The surface covered by the binder is one face of a small bacterial toxin, made up mostly of two neighbouring helices, with a loop and the edge of a strand beside them. The target is a type II toxin-antitoxin system RelE/ParE family toxin from Gammaproteobacteria, and the binder is an 81-residue helical minibinder. All structures and outcomes described here were computed; none has been checked at the bench.

Target sequence: MSYFFHPAAEAEYLESIAYYESKRPGLGATYLGEFERAMEAICESPHRNPVERRPDVRRMRMKRFPFTVLYREKANIVQVLAVAHNRRRPQYWLGRL

Starting binder sequence: DDEEYEEEIKRRRRKAYRKVIAFLLGYAERLPKTAPRKEVRSLERKLRKLADEMGDGKTSVFDQETMRRNIREIMELLRKQ

Computed backbone of the complex, before any changes:
Amino acid sequence: MSYFFHPAAEAEYLESIAYYESKRPGLGATYLGEFERAMEAICESPHRNPVERRPDVRRMRMKRFPFTVLYREKANIVQVLAVAHNRRRPQYWLGRL
Amino acid sequence: DDEEYEEEIKRRRRKAYRKVIAFLLGYAERLPKTAPRKEVRSLERKLRKLADEMGDGKTSVFDQETMRRNIREIMELLRKQ
Repeated sequence: MSYFFHPAAEAEYLESIAYYESKRPGLGATYLGEFERAMEAICESPHRNPVERRPDVRRMRMKRFPFTVLYREKANIVQVLAVAHNRRRPQYWLGRL
Repeated sequence: DDEEYEEEIKRRRRKAYRKVIAFLLGYAERLPKTAPRKEVRSLERKLRKLADEMGDGKTSVFDQETMRRNIREIMELLRKQ
């Protein structure tokens, strides 16, 4: 199963890579690796993770970084709705639905 | 206003891409002389081309998969150094 980003989620993802790389060389690559692992798990079993908002928005926490991937599955493709820092307001991404 | 929101998101995404590209270019310039120079030149060429395309505003948007692949390849090359 494949995935794609809502444009705002893509922006969040890229901003996070840039942020961590600015803190230490290679930290952005570590962030990217953890994101890819989360997406691999999501795409393997998209319905395993807890529902964040009914009927179909689910969440998965990233390892090592304080971020959560918000996503939904439609027609055998996963849409990433947000790559959200855990301290962001809950469901700030509702305008993306 | 949905059109204003979409344009803001496009600007935000473009800005973020430029930051990542600029950062990677700066890092590539600081690589030691013992680094594989052919691969470093290839990396710099790819990064400059992406920067030009993002800076013009006239370039068609790359698909997300291609951009992810390019960033991943670049990051892996840098990690080996």

On the target, the covered face combined small and greasy residues (Pro7, Ala8, Ala11, Leu14, Ile17, Ala18, Ala29) with acidic ones (Glu10, Glu15, Glu21, Glu36). Helix 1 of the starting binder lay along it: Ile9 met Pro7 and Ala8, Arg12 and Arg13 paired with Glu15 and Glu10, and Ala16, Tyr17, Val20, Phe23 and Tyr27 continued towards Pro25. Helix 3 contributed Gln64 and Arg68 near the strand residues Tyr3 and Phe5, and Met75 against Gly28 and Ala29. At each step, mutations were made in the reference, the best design so far, and were carried forward only if the variant was predicted to be better.

In the A16K, Y17V variant, the bond with the target was predicted to be far weaker than in the reference, which was retained. Binder Ala16 had rested on target Leu14 and Glu15, and Tyr17 on Leu14. The model did not settle on a binding pose for the variant, so its new contacts could not be read. A likely reason is that a long charged side chain and a smaller aliphatic one replaced a compact, partly aromatic contact with Leu14.

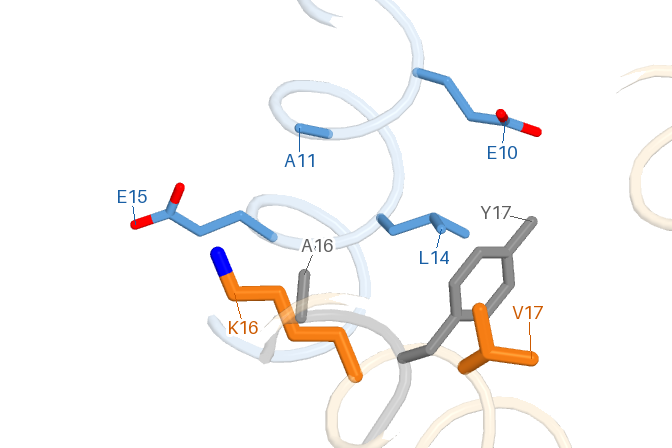
Binder mutations A16K and Y17V near target Glu10, Ala11, Leu14 and Glu15, with the old side chains in gray, the new ones in orange and the target's residues in blue. Each close-up shows one of several predicted models, with close polar atoms joined by dashes; a bond that most other predictions lack is treated as absent in the text.

The Y17K, F23N variant of the binder was predicted to lose affinity, and the reference stayed as it was. Lys17 still lay against target Leu14, but Asn23 only grazed Ala18 and Glu21, where Phe23 had covered Glu21 and Ser22. Binder Tyr27 gained contact with Glu21. The smaller, polar Asn probably buried less surface, although the share of each mutation was not separated.

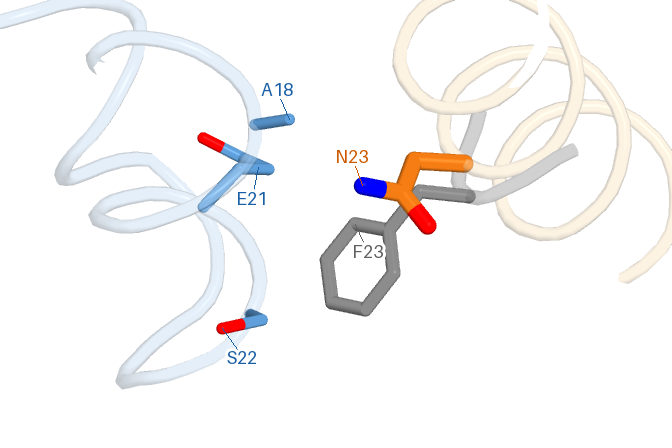
Binder mutation F23N beside target Ala18, Glu21 and Ser22.

With Y27H and R72P, the binder was expected to grip the target worse, so neither mutation was kept. His27 stayed on target Pro25 and gained a hydrogen bond to Glu21. Pro72 rested on Leu32, which Arg72 had touched only lightly along with Glu36. Gln64 lost its packing on Phe5. Since the new contacts looked favourable, the loss may have come from placing proline, a poor helix former, within helix 3.

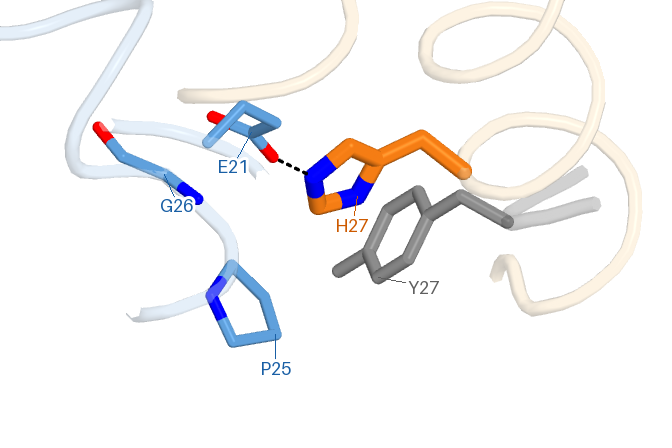
Binder mutation Y27H beside target Glu21, Pro25 and Gly26.

Against the target, the R13F, F23Y variant performed far worse than the reference in the predictions, and the reference was kept. Binder Arg13 had formed a salt bridge with target Glu10 and packed on Ala11, while Phe23 had covered Glu21 and Ser22. No dependable pose emerged for the variant. Phe13 could not have replaced the charge pairing with Glu10, which probably mattered, but the pair was not tested apart.

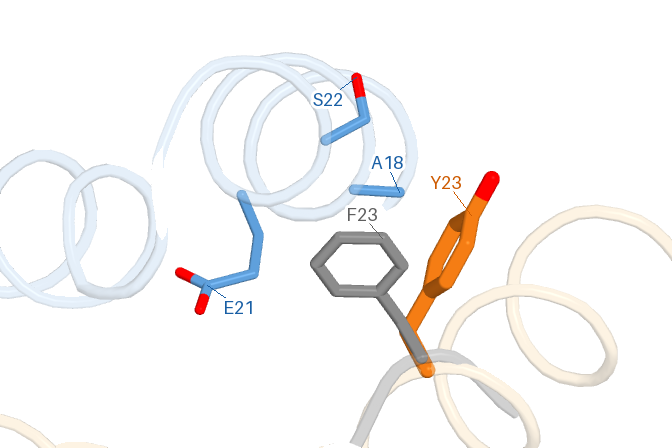
Binder mutation F23Y, laid onto the earlier design's pose, near target Ala18, Glu21 and Ser22.

Y5F with Q64A was flagged as probably looser than the reference, which remained in place. Binder Tyr5 had made only marginal contact with target Ala8 and Arg96, and Phe5 held no lasting contact. Gln64 had hydrogen-bonded to Glu10 and to the backbone of Phe5; Ala64 merely brushed Glu10. The likeliest cause was the loss of those polar contacts, which alanine's short side chain could not make.

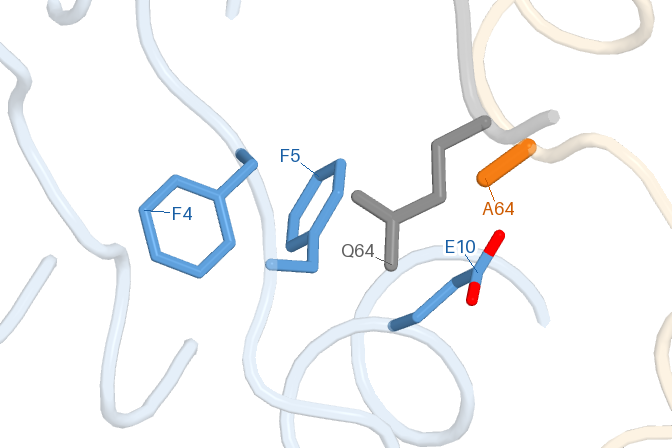
Binder mutation Q64A near target Phe4, Phe5 and Glu10.

In the I9D, Y27R variant, the bond with the target was predicted to be stronger than in the reference, and both mutations were carried forward. Asp9 kept Ile9's contacts with target Pro7 and Ala8. Arg27 gave up Tyr27's packing on Pro25 for a salt bridge with Glu21, a pairing of opposite charges that may have helped. The contacts did not show what Asp9 added. Nearby, binder Arg72 now packed on Glu36.

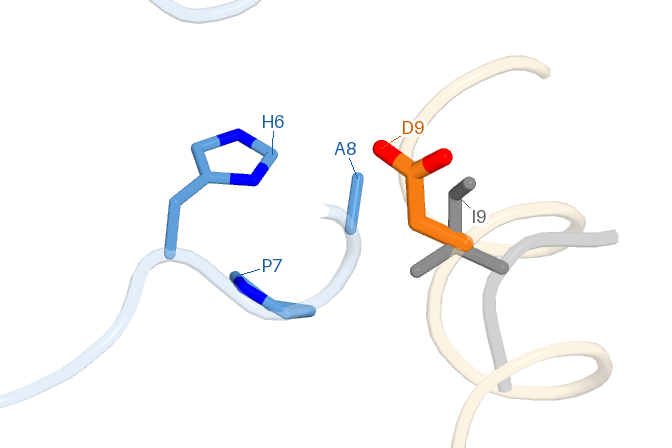
Binder mutation I9D beside target His6, Pro7 and Ala8.

The M54K, R72K variant of the binder was predicted to lose affinity relative to this new reference, which stood. Met54, in helix 2, had barely reached target Glu10, and Lys54 made no steady contact. Lys72 preserved the salt bridge with Glu36 but lost Arg72's packing on Leu32. That smaller contact area may account for some of the loss.

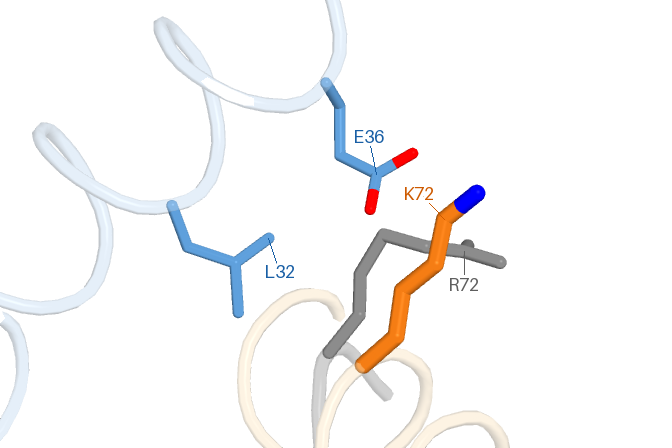
Binder mutation R72K beside target Leu32 and Glu36.

With M54L and R72L, the binder was expected to grip the target far worse, and the reference was not replaced. The prediction gave no reliable placement for either new side chain. Leu72 could still have offered a greasy surface to target Leu32, but no charge to answer Glu36, and that is a plausible reason for the drop.

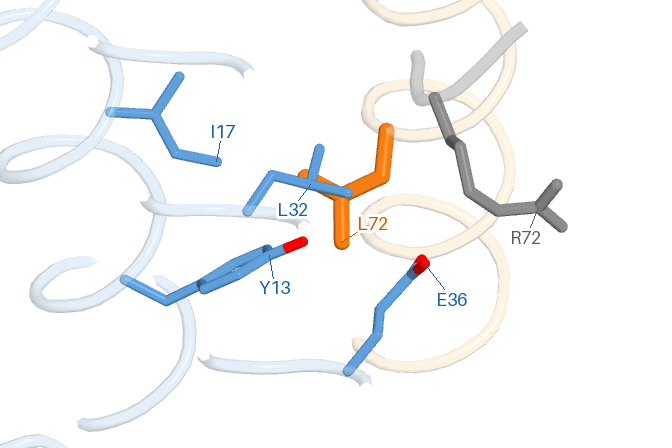
Binder mutation R72L, laid onto the earlier design's pose, near target Tyr13, Ile17, Leu32 and Glu36.

Against the target, the D9S, R13I variant performed worse than the reference in the predictions, and neither mutation was retained. Ser9 kept target Pro7 but lost Ala8. Ile13 packed on Pro7, Glu10 and Ala11, yet could not maintain Arg13's salt bridge with Glu10. Both mutations removed a charge from the binder; the missing salt bridge is the clearer likely cause.

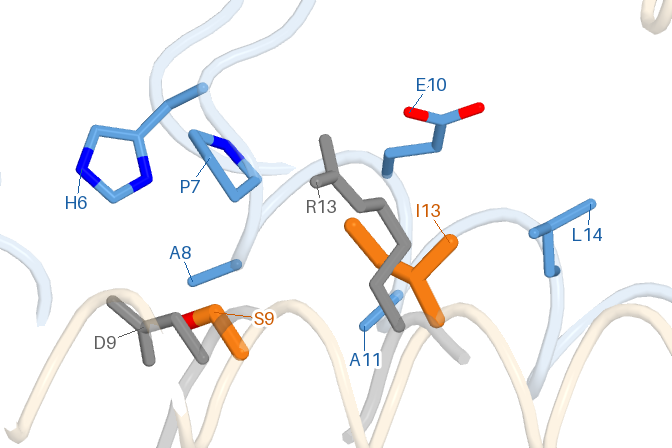
Binder mutations D9S and R13I near target His6, Pro7, Ala8, Glu10, Ala11 and Leu14.

D9E with R79I was flagged as probably looser than the reference, which was kept. Glu9 carried the same charge as Asp9 but held only target Ala8, not Pro7. Ile79 gained packing on Ala29, where Arg79 had made no steady contact, and binder Arg27 gained Pro25. The longer acid may have fitted less well at position 9, though the contacts did not settle the matter.

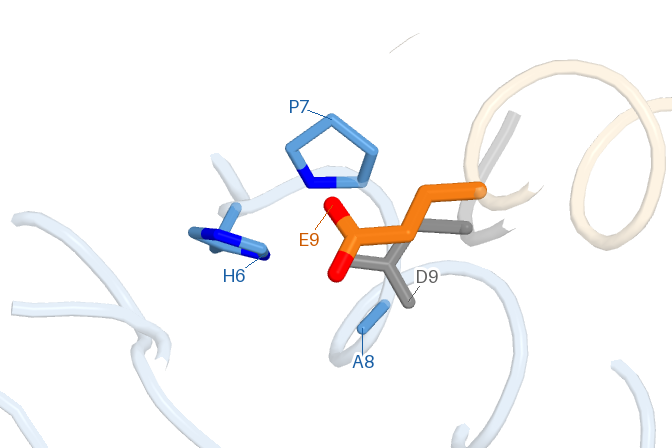
Binder mutation D9E beside target His6, Pro7 and Ala8.

In the R13E, R72N variant, the bond with the target was predicted to be far weaker than in the reference, which was unchanged. Arg13 and Arg72 had paired with target Glu10 and Glu36, and the model found no trustworthy pose without them. Glu13 would have set like charge against Glu10, and Asn72 was neutral, so lost charge pairing was the probable cause.

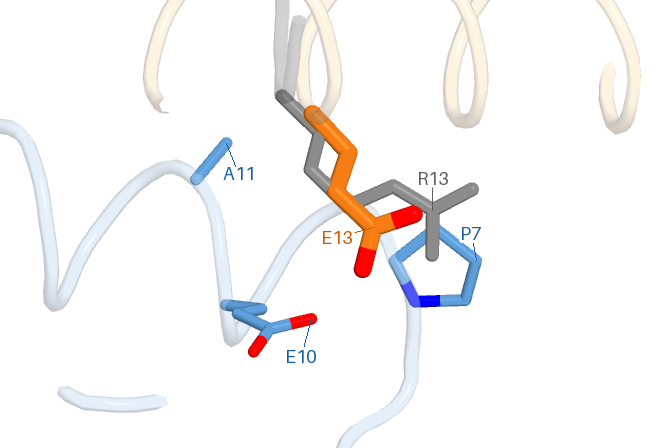
Binder mutation R13E near target Pro7, Glu10 and Ala11.

The Q64F, R72Y variant of the binder was predicted to lose a great deal of affinity, and the reference was retained. Gln64 had bonded to the backbone of target Phe5 and packed on Phe4, Phe5 and Glu10; Arg72 had held Leu32 and Glu36. With both replaced by aromatics, no clear pose was obtained. Neither new side chain could form a salt bridge with the nearby acids, which may be why.

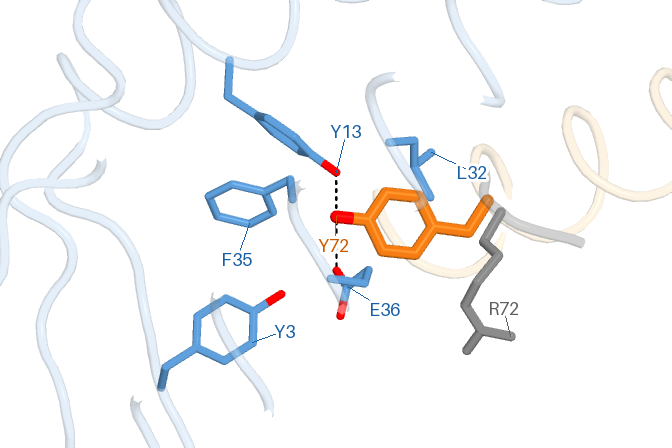
Binder mutation R72Y near target Tyr3, Tyr13, Leu32, Phe35 and Glu36.

With E4P and M75F, the binder was expected to grip the target better, and both mutations entered the reference. Position 4 had no steady target contact before or after. Phe75 kept Met75's packing on target Ile17, Gly28 and Ala29 and extended it to Glu21 and Leu32. The broad aromatic ring probably covered this mostly nonpolar patch more fully, although a contribution from Pro4 could not be excluded.

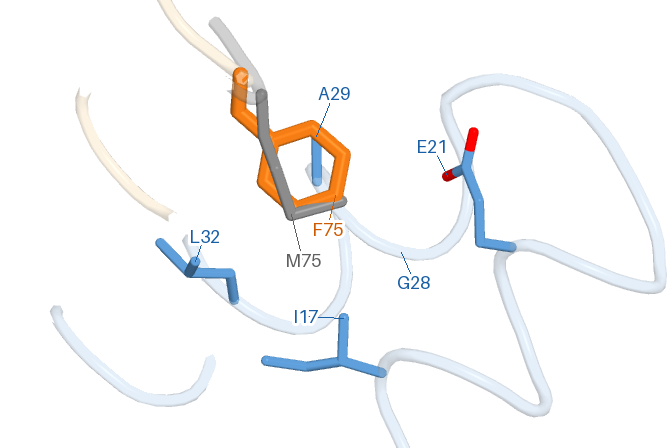
Binder mutation M75F near target Ile17, Glu21, Gly28, Ala29 and Leu32.

Against the target, the D1Q, Q64R variant performed better than the reference in the predictions, and it became the new reference. Residue 1 touched nothing on the target in either form. Arg64 gave up Gln64's contacts with Phe4 and Phe5 for a salt bridge with Glu10, and binder Arg68 also paired with Glu10 while leaving Tyr3. The added positive charge beside an acid plausibly outweighed the lost contacts.

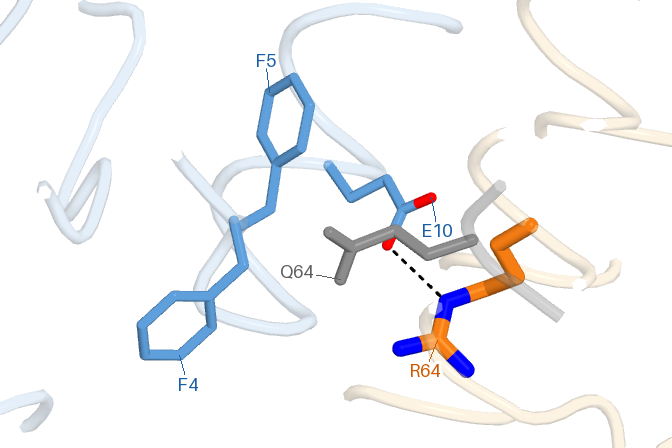
Binder mutation Q64R near target Phe4, Phe5 and Glu10.

V20W with R68Q was flagged as probably much looser than the reference, which held. Trp20 kept Val20's contacts with target Leu14, Ile17 and Ala18 and added a hydrogen bond to the backbone of Leu14. Gln68 bonded to Tyr3 and Tyr13 but lost Arg68's salt bridge with Glu10. Binder Arg12 and Lys19 also lost packing. The missing charge pair and the bulk of Trp may both have contributed.

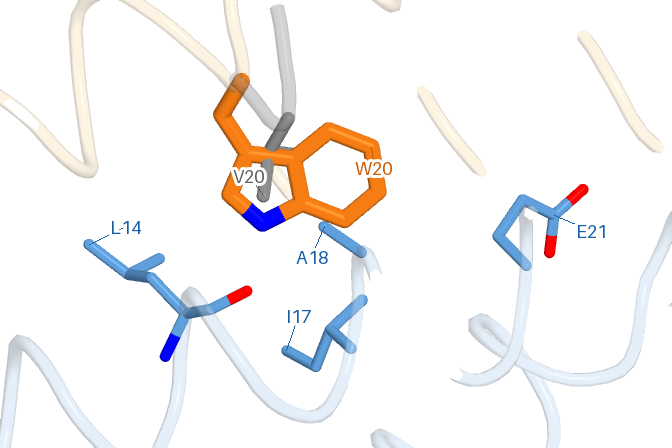
Binder mutation V20W near target Leu14, Ile17, Ala18 and Glu21.

In the K10R, F23Y variant, the bond with the target was predicted to be about as strong as in the reference, so the reference was left as it was. Arg10 only skimmed target Pro7, on which Lys10 had packed. Tyr23 gained a hydrogen bond to Glu21 but lost Ser22. These small gains and losses probably offset one another.

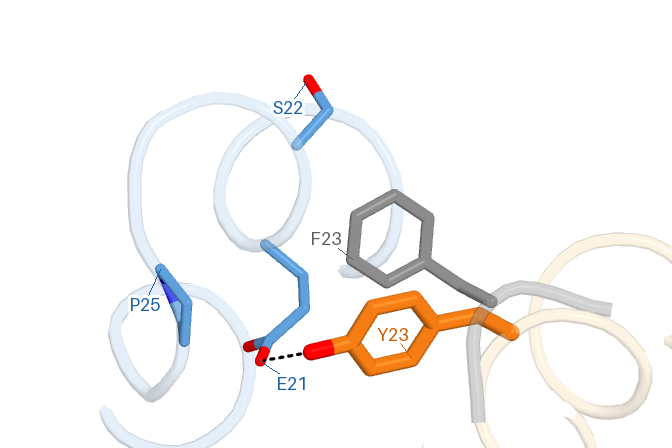
Binder mutation F23Y beside target Glu21, Ser22 and Pro25.

The best design overall was therefore the reference carrying D1Q, E4P, I9D, Y27R, Q64R and M75F, predicted to be far better than the starting binder.

Final binder sequence: QDEPYEEEDKRRRRKAYRKVIAFLLGRAERLPKTAPRKEVRSLERKLRKLADEMGDGKTSVFDRETMRRNIREIFELLRKQ

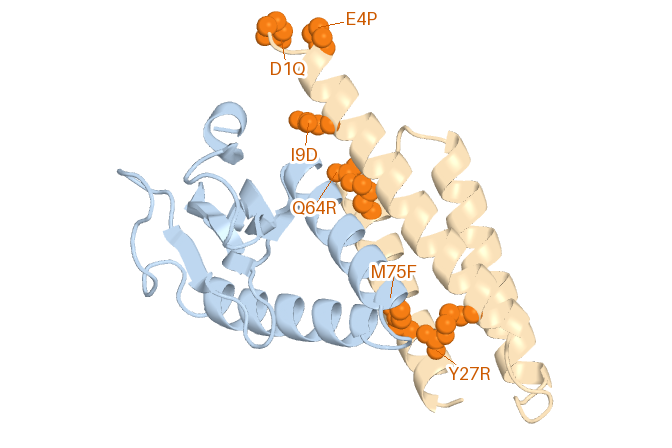
The whole final complex, with the target in pale blue, the binder in pale orange and the side chains that differ from the start shown as orange spheres.

Overall, the predictions favored a binder that answers this toxin's acidic residues with arginine and fills the greasy ground between them. Arginine was favored at positions 13 and 64 facing Glu10, at 27 facing Glu21, and at 72 facing Glu36 and Leu32. Every replacement tried at 13 or 72 accompanied a loss, including lysine at 72, though always alongside a second mutation. Arg68 also paired with Glu10, but its replacement was tested only together with V20W. Phenylalanine was favored at 75, over Ile17, Ala29 and Leu32. At 23, an aromatic seemed suitable: Tyr was roughly neutral in one pairing, while Asn came with a loss. Ala16, Tyr17 and Val20 are best left compact or aromatic as they stand, with the caveat that their substitutions were never isolated. Asp was favored at 9 over Ile, Ser and Glu, for reasons the contacts left unclear. The changes to avoid are those that remove positive charge facing the glutamates, place acid opposite Glu10, or put proline within helix 3.